The binder covers a patch of TsaE, a tRNA threonylcarbamoyladenosine biosynthesis protein from Piscirickettsiaceae, where loops bearing lysines, an arginine and a tyrosine meet a strand and a helix with acidic and hydrophobic side chains. Nothing here is measured in a lab: the structures are predictions, and each effect is judged by how the modelled interface scores.

Target sequence: MSVINDAKAFQFELADELASIEFAGQLAEACEQGEAFADGLVVYLYGDLGAGKSFFSRAFIQHFMPGQKVKSPTYTLIESYNFSTNSIHHLDLYRLCDPEELEYLAVRDLFSENFIALVEWPQKGEPLLPAADLAIELIHQDQGRKVKMLAQSPKAEVLLESIKARLA

Starting minibinder, 82 residues: HRPLTPEERRTLIGLAQKMTANDQAQAREGLSAAEEAALDEQEEENYAELERLYEELGMFAFLIVKDANGNHVVLFREELHQ

Here is the predicted structure of the unmutated complex.
Amino acid sequence: MSVINDAKAFQFELADELASIEFAGQLAEACEQGEAFADGLVVYLYGDLGAGKSFFSRAFIQHFMPGQKVKSPTYTLIESYNFSTNSIHHLDLYRLCDPEELEYLAVRDLFSENFIALVEWPQKGEPLLPAADLAIELIHQDQGRKVKMLAQSPKAEVLLESIKARLA
Amino acid sequence: HRPLTPEERRTLIGLAQKMTANDQAQAREGLSAAEEAALDEQEEENYAELERLYEELGMFAFLIVKDANGNHVVLFREELHQ
Repeated sequence: MSVINDAKAFQFELADELASIEFAGQLAEACEQGEAFADGLVVYLYGDLGAGKSFFSRAFIQHFMPGQKVKSPTYTLIESYNFSTNSIHHLDLYRLCDPEELEYLAVRDLFSENFIALVEWPQKGEPLLPAADLAIELIHQDQGRKVKMLAQSPKAEVLLESIKARLA
Repeated sequence: HRPLTPEERRTLIGLAQKMTANDQAQAREGLSAAEEAALDEQEEENYAELERLYEELGMFAFLIVKDANGNHVVLFREELHQ
């Protein structure tokens, strides 16, 4: 029951946790080199419970902030990490009951300048979330994961091409 | 679902206050490894209590979130729709 069914999606496999950490680092480096924070980047993360969305998010955040304790946003919906002039906002909307609850969280203030947002369970926030630049789906596959990536903005298309080159 | 009792509301507010205090303690400089481990254990206990309360009271009744100042606050959902 995959969410990303576009023929343009880039697909690959991650054999284990080390490969997932390496992928998160490659995405983070591509984001850094492409100045992805400057105008904001919205990343939707799809996958069932236990598919590795939070594991991926932690590795991504820790690339920019080595040693940073990364708390699960599942319990409080949003955890933000600020460094230099940039922010990473990690959202988990699993427990959101009504999208209008996002108005009480002042979520629009998070999507200002110099940010990357990692949004788990983005369907729960429709239609009040900004559109994704990049969609990533993690699918259980034996001992590892199948990954689908879909660029949904010009900025994300450039980023995706960088990722394809790095994983080659 | 039913309105929360005053006692249930106090319990949730108390939990949010404990979660804030734990975050503030974790942010202090000079923590020993033993202090860090104790704070991590307390955090896990607070999250377990929160999970029990979601299961017991229902996801429709409340939500605990962190505001812009880093304080945990309780959103009582019956109040959000008024």

Each step mutates the parent sequence, meaning the best binder so far, and is compared with it.

## Step 1

Q: What do L63->R and L80->M do?

A: The pair scores below the parent sequence and is dropped. R63 keeps the contact with target L77 and adds a salt bridge to target E101, which M80 also touches. However, binder Y54 and R77 lose contacts with target R95 and C97, which may outweigh the gain.

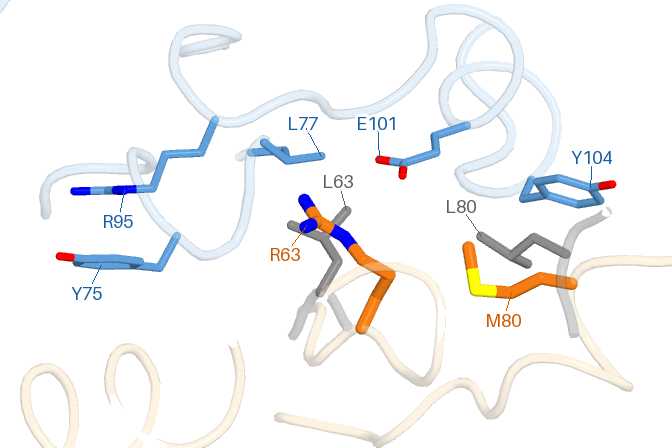
L63->R and L80->M near target L77, E101 and Y104, with old side chains gray, new ones orange and target residues blue. In every panel, a dashed line is a polar contact in that particular model; the text goes by what most predictions agree on, which may be fewer bonds.

## Step 2

Q: What about two tryptophans in helix 2, E43->W and E51->W?

A: They are predicted to be strongly deleterious, so the parent stays. E43 formed salt bridges with target K69 and K71, and E51 with target R95. The variant cannot be placed reliably, plausibly because bulky, neutral rings cannot replace those charge pairs.

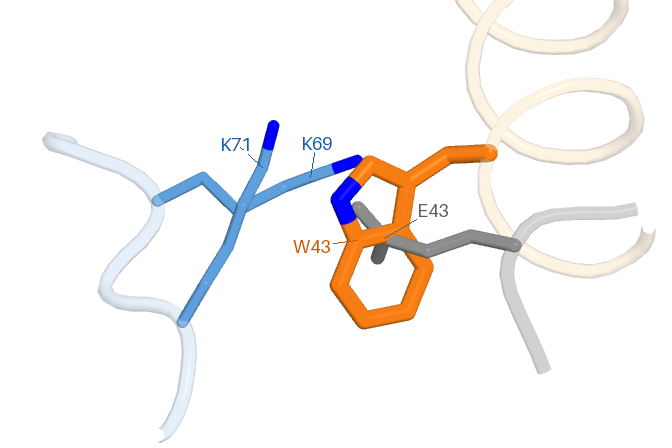
E43->W beside target K69 and K71.

## Step 3

Q: How does V65->Y in strand 1 fare?

A: It scores above the parent sequence and is carried forward. Valine touched only target L105, whereas tyrosine also reaches target Y104, and binder E51, L63 and K66 gain contacts. The larger side chain probably covers this hydrophobic patch better.

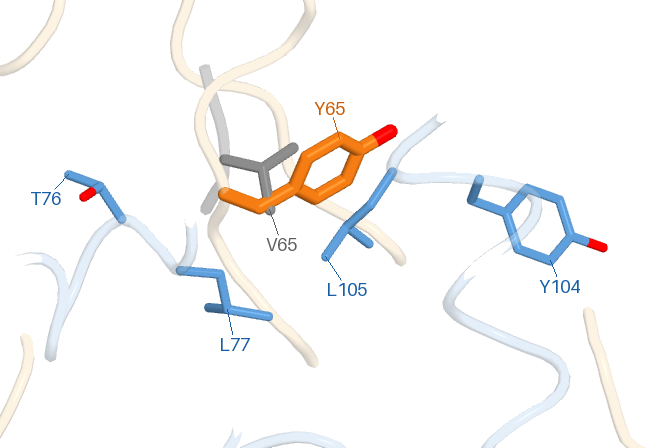
V65->Y with target L77, Y104 and L105.

## Step 4

Q: What follows from Q26->W, R77->F and H81->E?

A: The variant scores far below the parent and is discarded. Binder R77 held target E101 by a salt bridge and the backbone of target R95 by a hydrogen bond, neither of which a phenylalanine side chain can supply. Q26 hydrogen-bonded to target K69, while H81 had no steady partner. The new complex is too uncertain to assign blame.

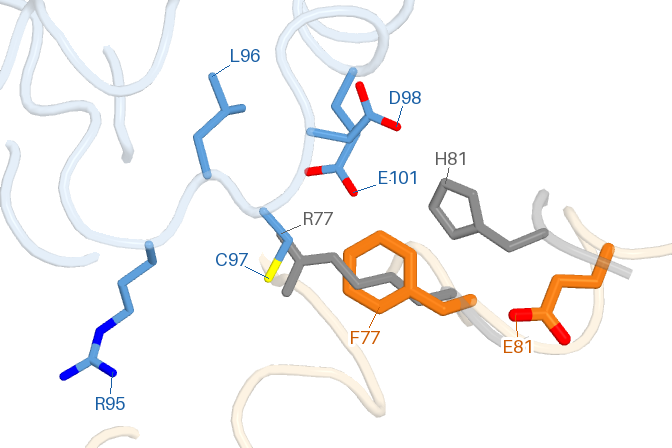
R77->F and H81->E, laid onto the parent's pose, near target R95, C97 and E101.

## Step 5

Q: What happens with Y65->I and H72->Y on the strands?

A: A strongly deleterious effect is predicted, and neither is kept. I65 retains target L105 but loses target Y104, while Y72 touches target T76 as histidine did. Reduced coverage of the target helix may contribute, though the two mutations cannot be separated.

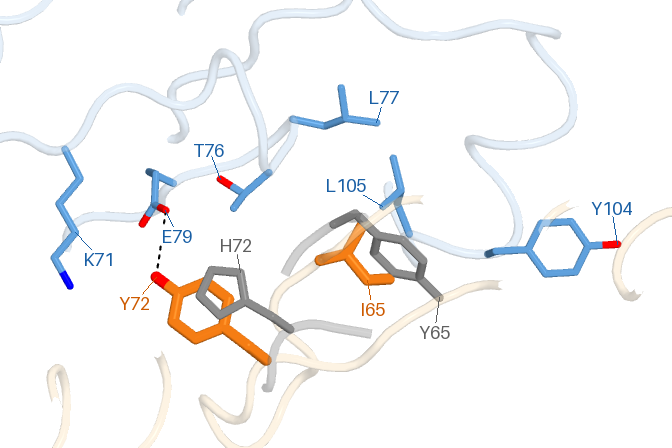
Y65->I and H72->Y with target T76, Y104 and L105.

## Step 6

Q: And if Y65->I comes with Y47->E and Y54->M?

A: This set scores below the parent, which stays. Here I65 touches both target Y104 and L105, and M54 adds target Y75 to its contact with target R95. E47, however, gives up the packing against target Y75 and only grazes target K71, a possible cause of the decline.

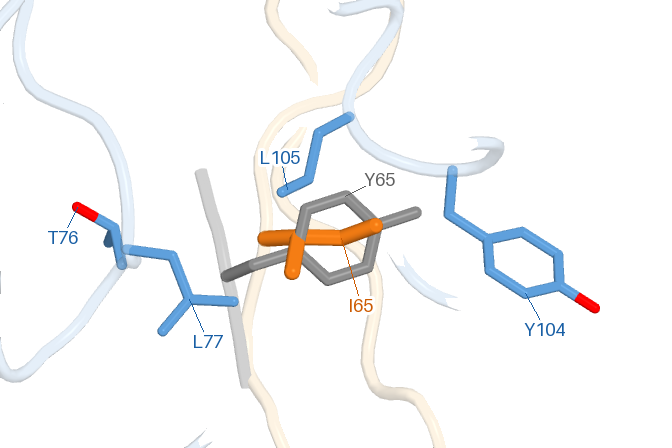
Y65->I beside target Y104 and L105.

## Step 7

Q: What is the effect of E43->D, F60->L, L75->I and L80->Y?

A: Together they score far below the parent and are dropped. The shorter D43 pairs with target K71 but no longer K69. I75 loses target E101, Y80 trades target Y104 for E101, and L60 still meets target C97. Several small losses may add up.

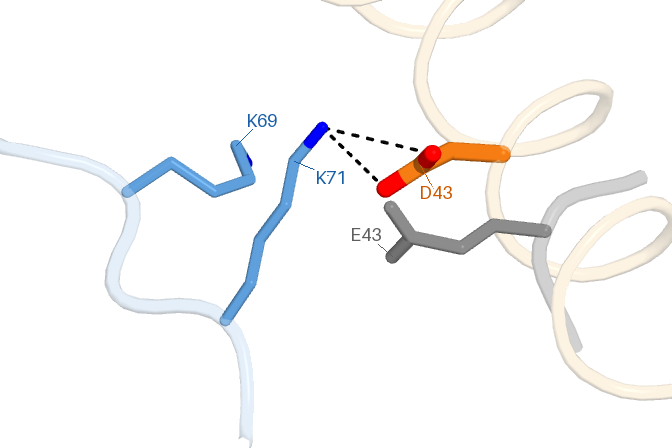
E43->D with target K69 and K71.

## Step 8

Q: How do N22->T and L75->F compare with the parent?

A: They are predicted to be beneficial, and both join the parent sequence. In strand 2, F75 lies against target E101 and Y104 as leucine did, and its ring may fit there more snugly. T22 has no steady target contact, but nearby binder Q26 moves its hydrogen bond from target K69 to K71, so either mutation could matter.

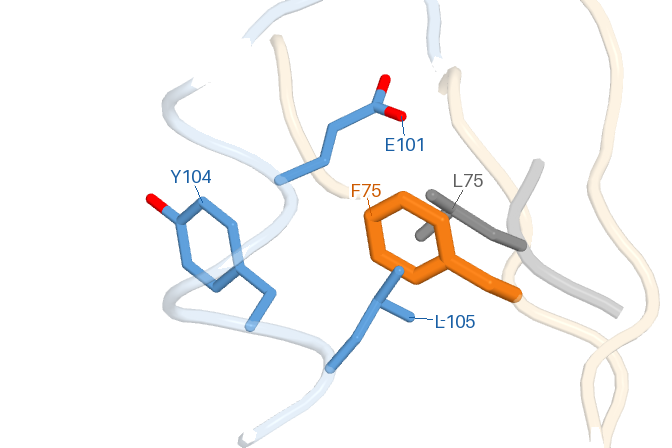
L75->F against target E101, Y104 and L105.

## Step 9

Q: What comes of Q26->G, D40->Y, L50->I and K66->H?

A: The result scores far below the parent and is set aside. G26 and Y40 abandon the target lysines, while I50 stays on target Y75. Binder K66 had a salt bridge to target E79 and a backbone hydrogen bond with target T76, whereas H66 only hydrogen-bonds to that glutamate. The thinner polar network is a likely cause.

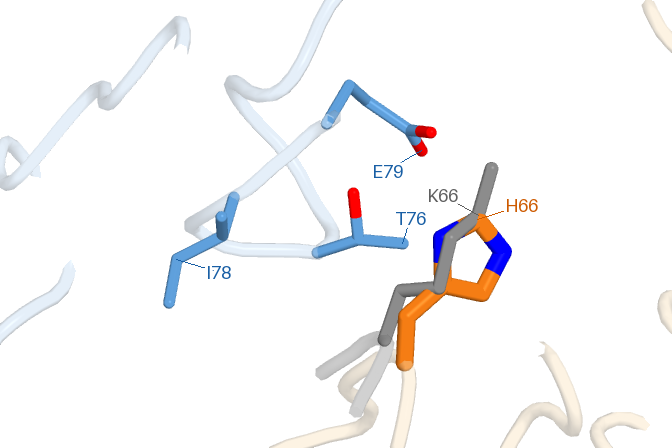
K66->H near target T76 and E79.

## Step 10

Q: What about Y47->L, E51->M, L63->I and K66->W?

A: The prediction is strongly deleterious, leaving the parent in place. The old side chains met target Y75, L77 and L105 and formed salt bridges with target R95 and E79. Removing both charges may matter, but no dependable complex emerges to show it.

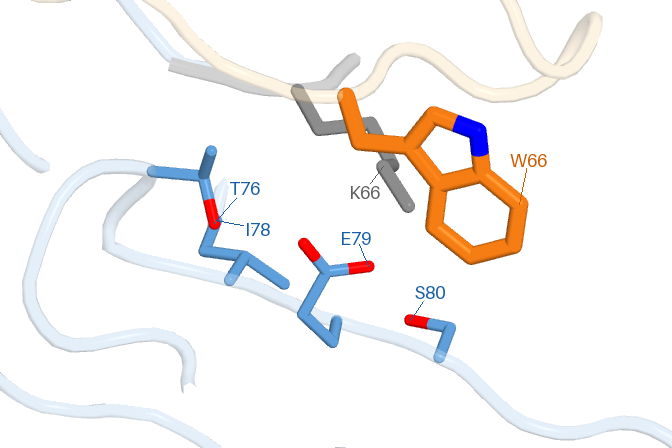
K66->W near target T76, I78 and E79.

## Step 11

Q: How does the binder respond to M59->E, F60->V and E79->D?

A: It scores above the parent, and all three are kept. In the binder's loop, M59 merely rested against target R95, while E59 forms a salt bridge with it. That is the likeliest source of the gain, though it is not tested alone. V60 only brushes target C97, and binder D79 has no steady contact.

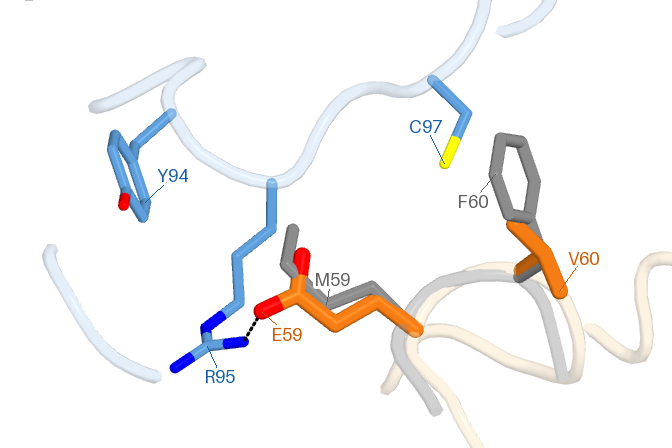
M59->E and F60->V beside target R95 and C97.

## Step 12

Q: What do T22->V, A34->E, Y47->D and Y65->F do?

A: They score far below the parent and are rejected. D47 still touches target Y75, F65 still touches target L105, and the other two have no steady partners. The contacts explain little, although aspartate offers much less packing surface than tyrosine.

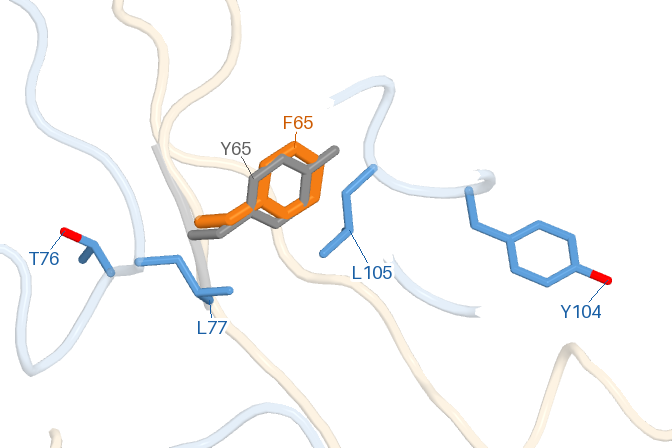
Y65->F with target L77, Y104 and L105.

## Step 13

Q: What happens with D23->E, Y65->V, K66->E and A68->S?

A: This combination is predicted to be strongly deleterious and is not kept. Its placement is uncertain, but E66 would put a negative charge by target E79, the lysine's former partner, and V65 undoes step 3. In the parent, D23 pairs with target K71 and A68 skims target L110.

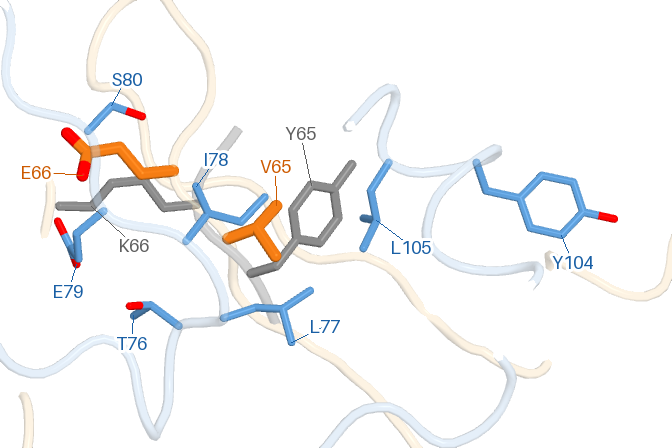
K66->E and Y65->V near target T76, E79 and L105.

## Step 14

Q: How do D23->N, E43->A and E51->I fare?

A: They score far below the parent, which is retained. Three salt bridges disappear: N23 only hydrogen-bonds to target K71, A43 loses that lysine altogether, and I51 keeps target Y75 but not R95. This suggests that the basic loops favor acidic partners.

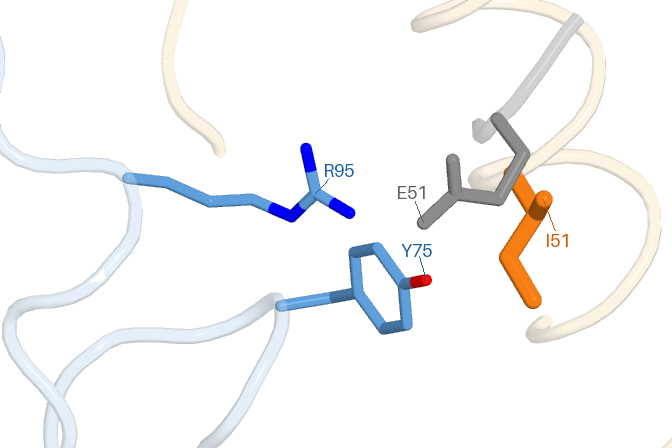
E51->I with target Y75 and R95.

## Step 15

Q: What results from L50->I, E51->K and E59->R?

A: A strongly deleterious change is predicted, so none is adopted. I50 and K51 still touch target Y75, but both salt bridges to target R95 vanish. R59 now sits close to that arginine and probably repels it.

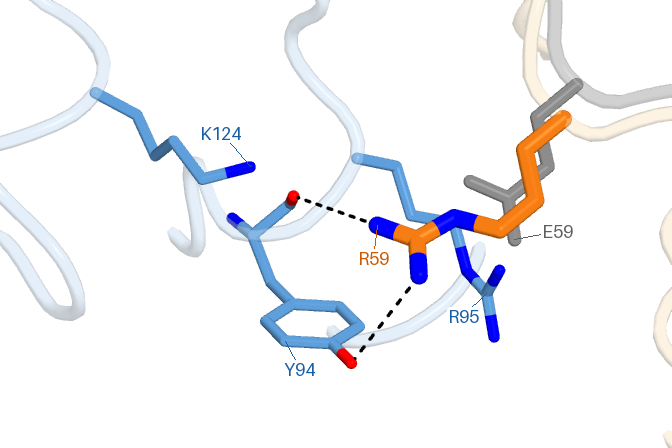
E59->R near target Y94, R95 and K124.

## Step 16

Q: And E43->D, L50->S, L63->F and L80->M?

A: The set scores far below the parent and is dropped. F63 and M80 touch more target residues than the leucines did, and D43 pairs with both target K69 and K71. Yet the small, polar S50 hardly reaches target Y75, and binder E51 loses its salt bridge to target R95. These losses may dominate.

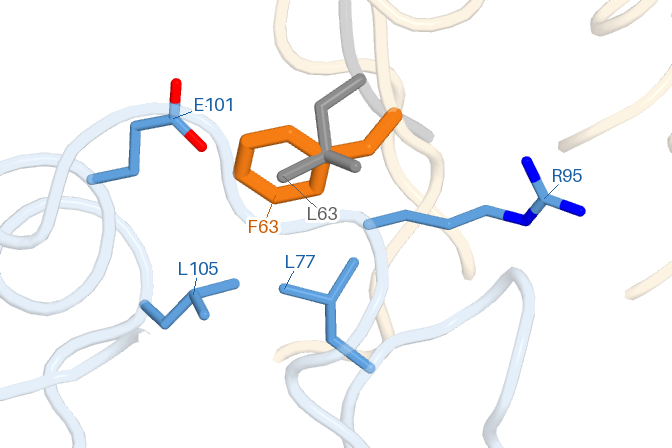
L63->F among target L77, E101 and L105.

## Step 17

Q: What is the effect of H1->S, V60->S, A68->E and V73->L?

A: They are predicted to be beneficial and enter the parent sequence. Before and after, binder positions 60 and 68 only graze target C97 and L110 respectively, while 1 and 73 have no steady partners. The contacts do not explain the gain.

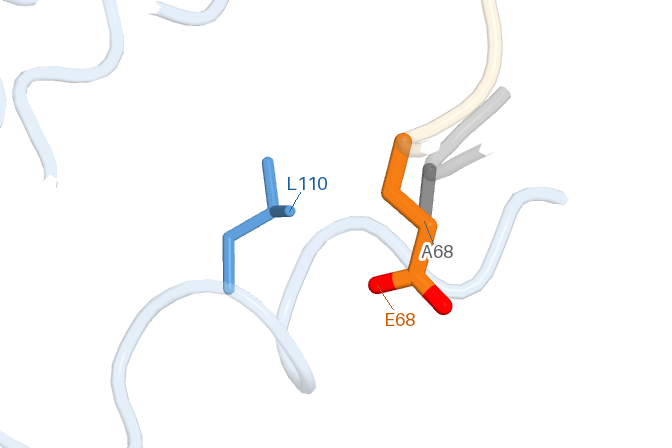
A68->E near target L110.

## Step 18

Q: What do E43->R, Y47->W and Y54->R do in helix 2?

A: The variant scores far below the parent and is discarded. No trustworthy arrangement is found. Arginines replace residues that faced target K71 and R95, so repulsion is plausible, and tryptophan may disturb the fit against target Y75.

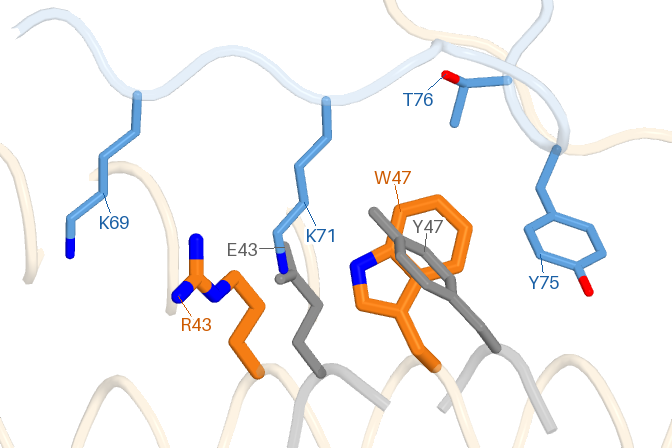
Y47->W and E43->R near target K69, K71 and Y75.

## What the predictions favor

The best design comes from step 17 and scores far above the start. It carries H1->S, N22->T, M59->E, F60->S (by way of valine), V65->Y, A68->E, V73->L, L75->F and E79->D.

Final sequence: SRPLTPEERRTLIGLAQKMTATDQAQAREGLSAAEEAALDEQEEENYAELERLYEELGESAFLIYKDENGNHLVFFREDLHQ

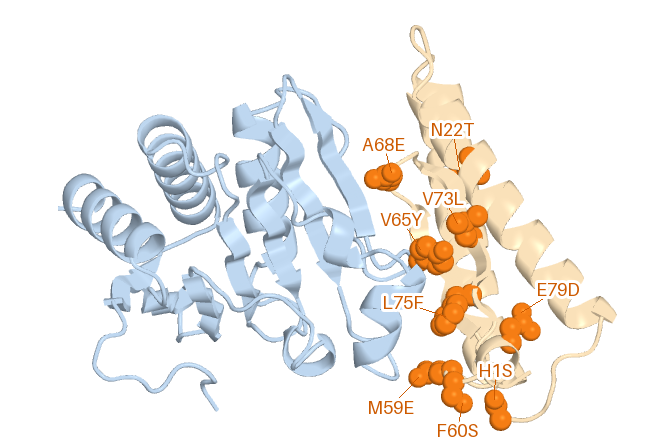
The final complex, with the target pale blue, the binder pale orange and side chains that differ from the start as orange spheres.

The predictions favor acids facing the target's basic loops: binder D23 and E43 at target K71, D40 at target K69, and E51 and E59 at target R95. Positive side chains suit binder positions 66 and 77, which pair with target E79 and E101 and also hydrogen-bond to the target backbone.

Between these charges, aromatic and hydrophobic side chains are favored. Binder Y47 and L50 cover target Y75, binder Y54 lies against target R95, and binder L63, Y65, F75 and L80 spread over target L77, Y104 and L105. Only V65->Y is tested alone, so the other preferences are inferred from combinations.

The predictions argue against neutralizing or reversing the paired charges, putting small or acidic side chains at binder positions 47 and 50, and shrinking binder Y65. Extra contacts alone do not ensure better predicted binding, particularly when contacts with target Y75 or R95 are lost in exchange.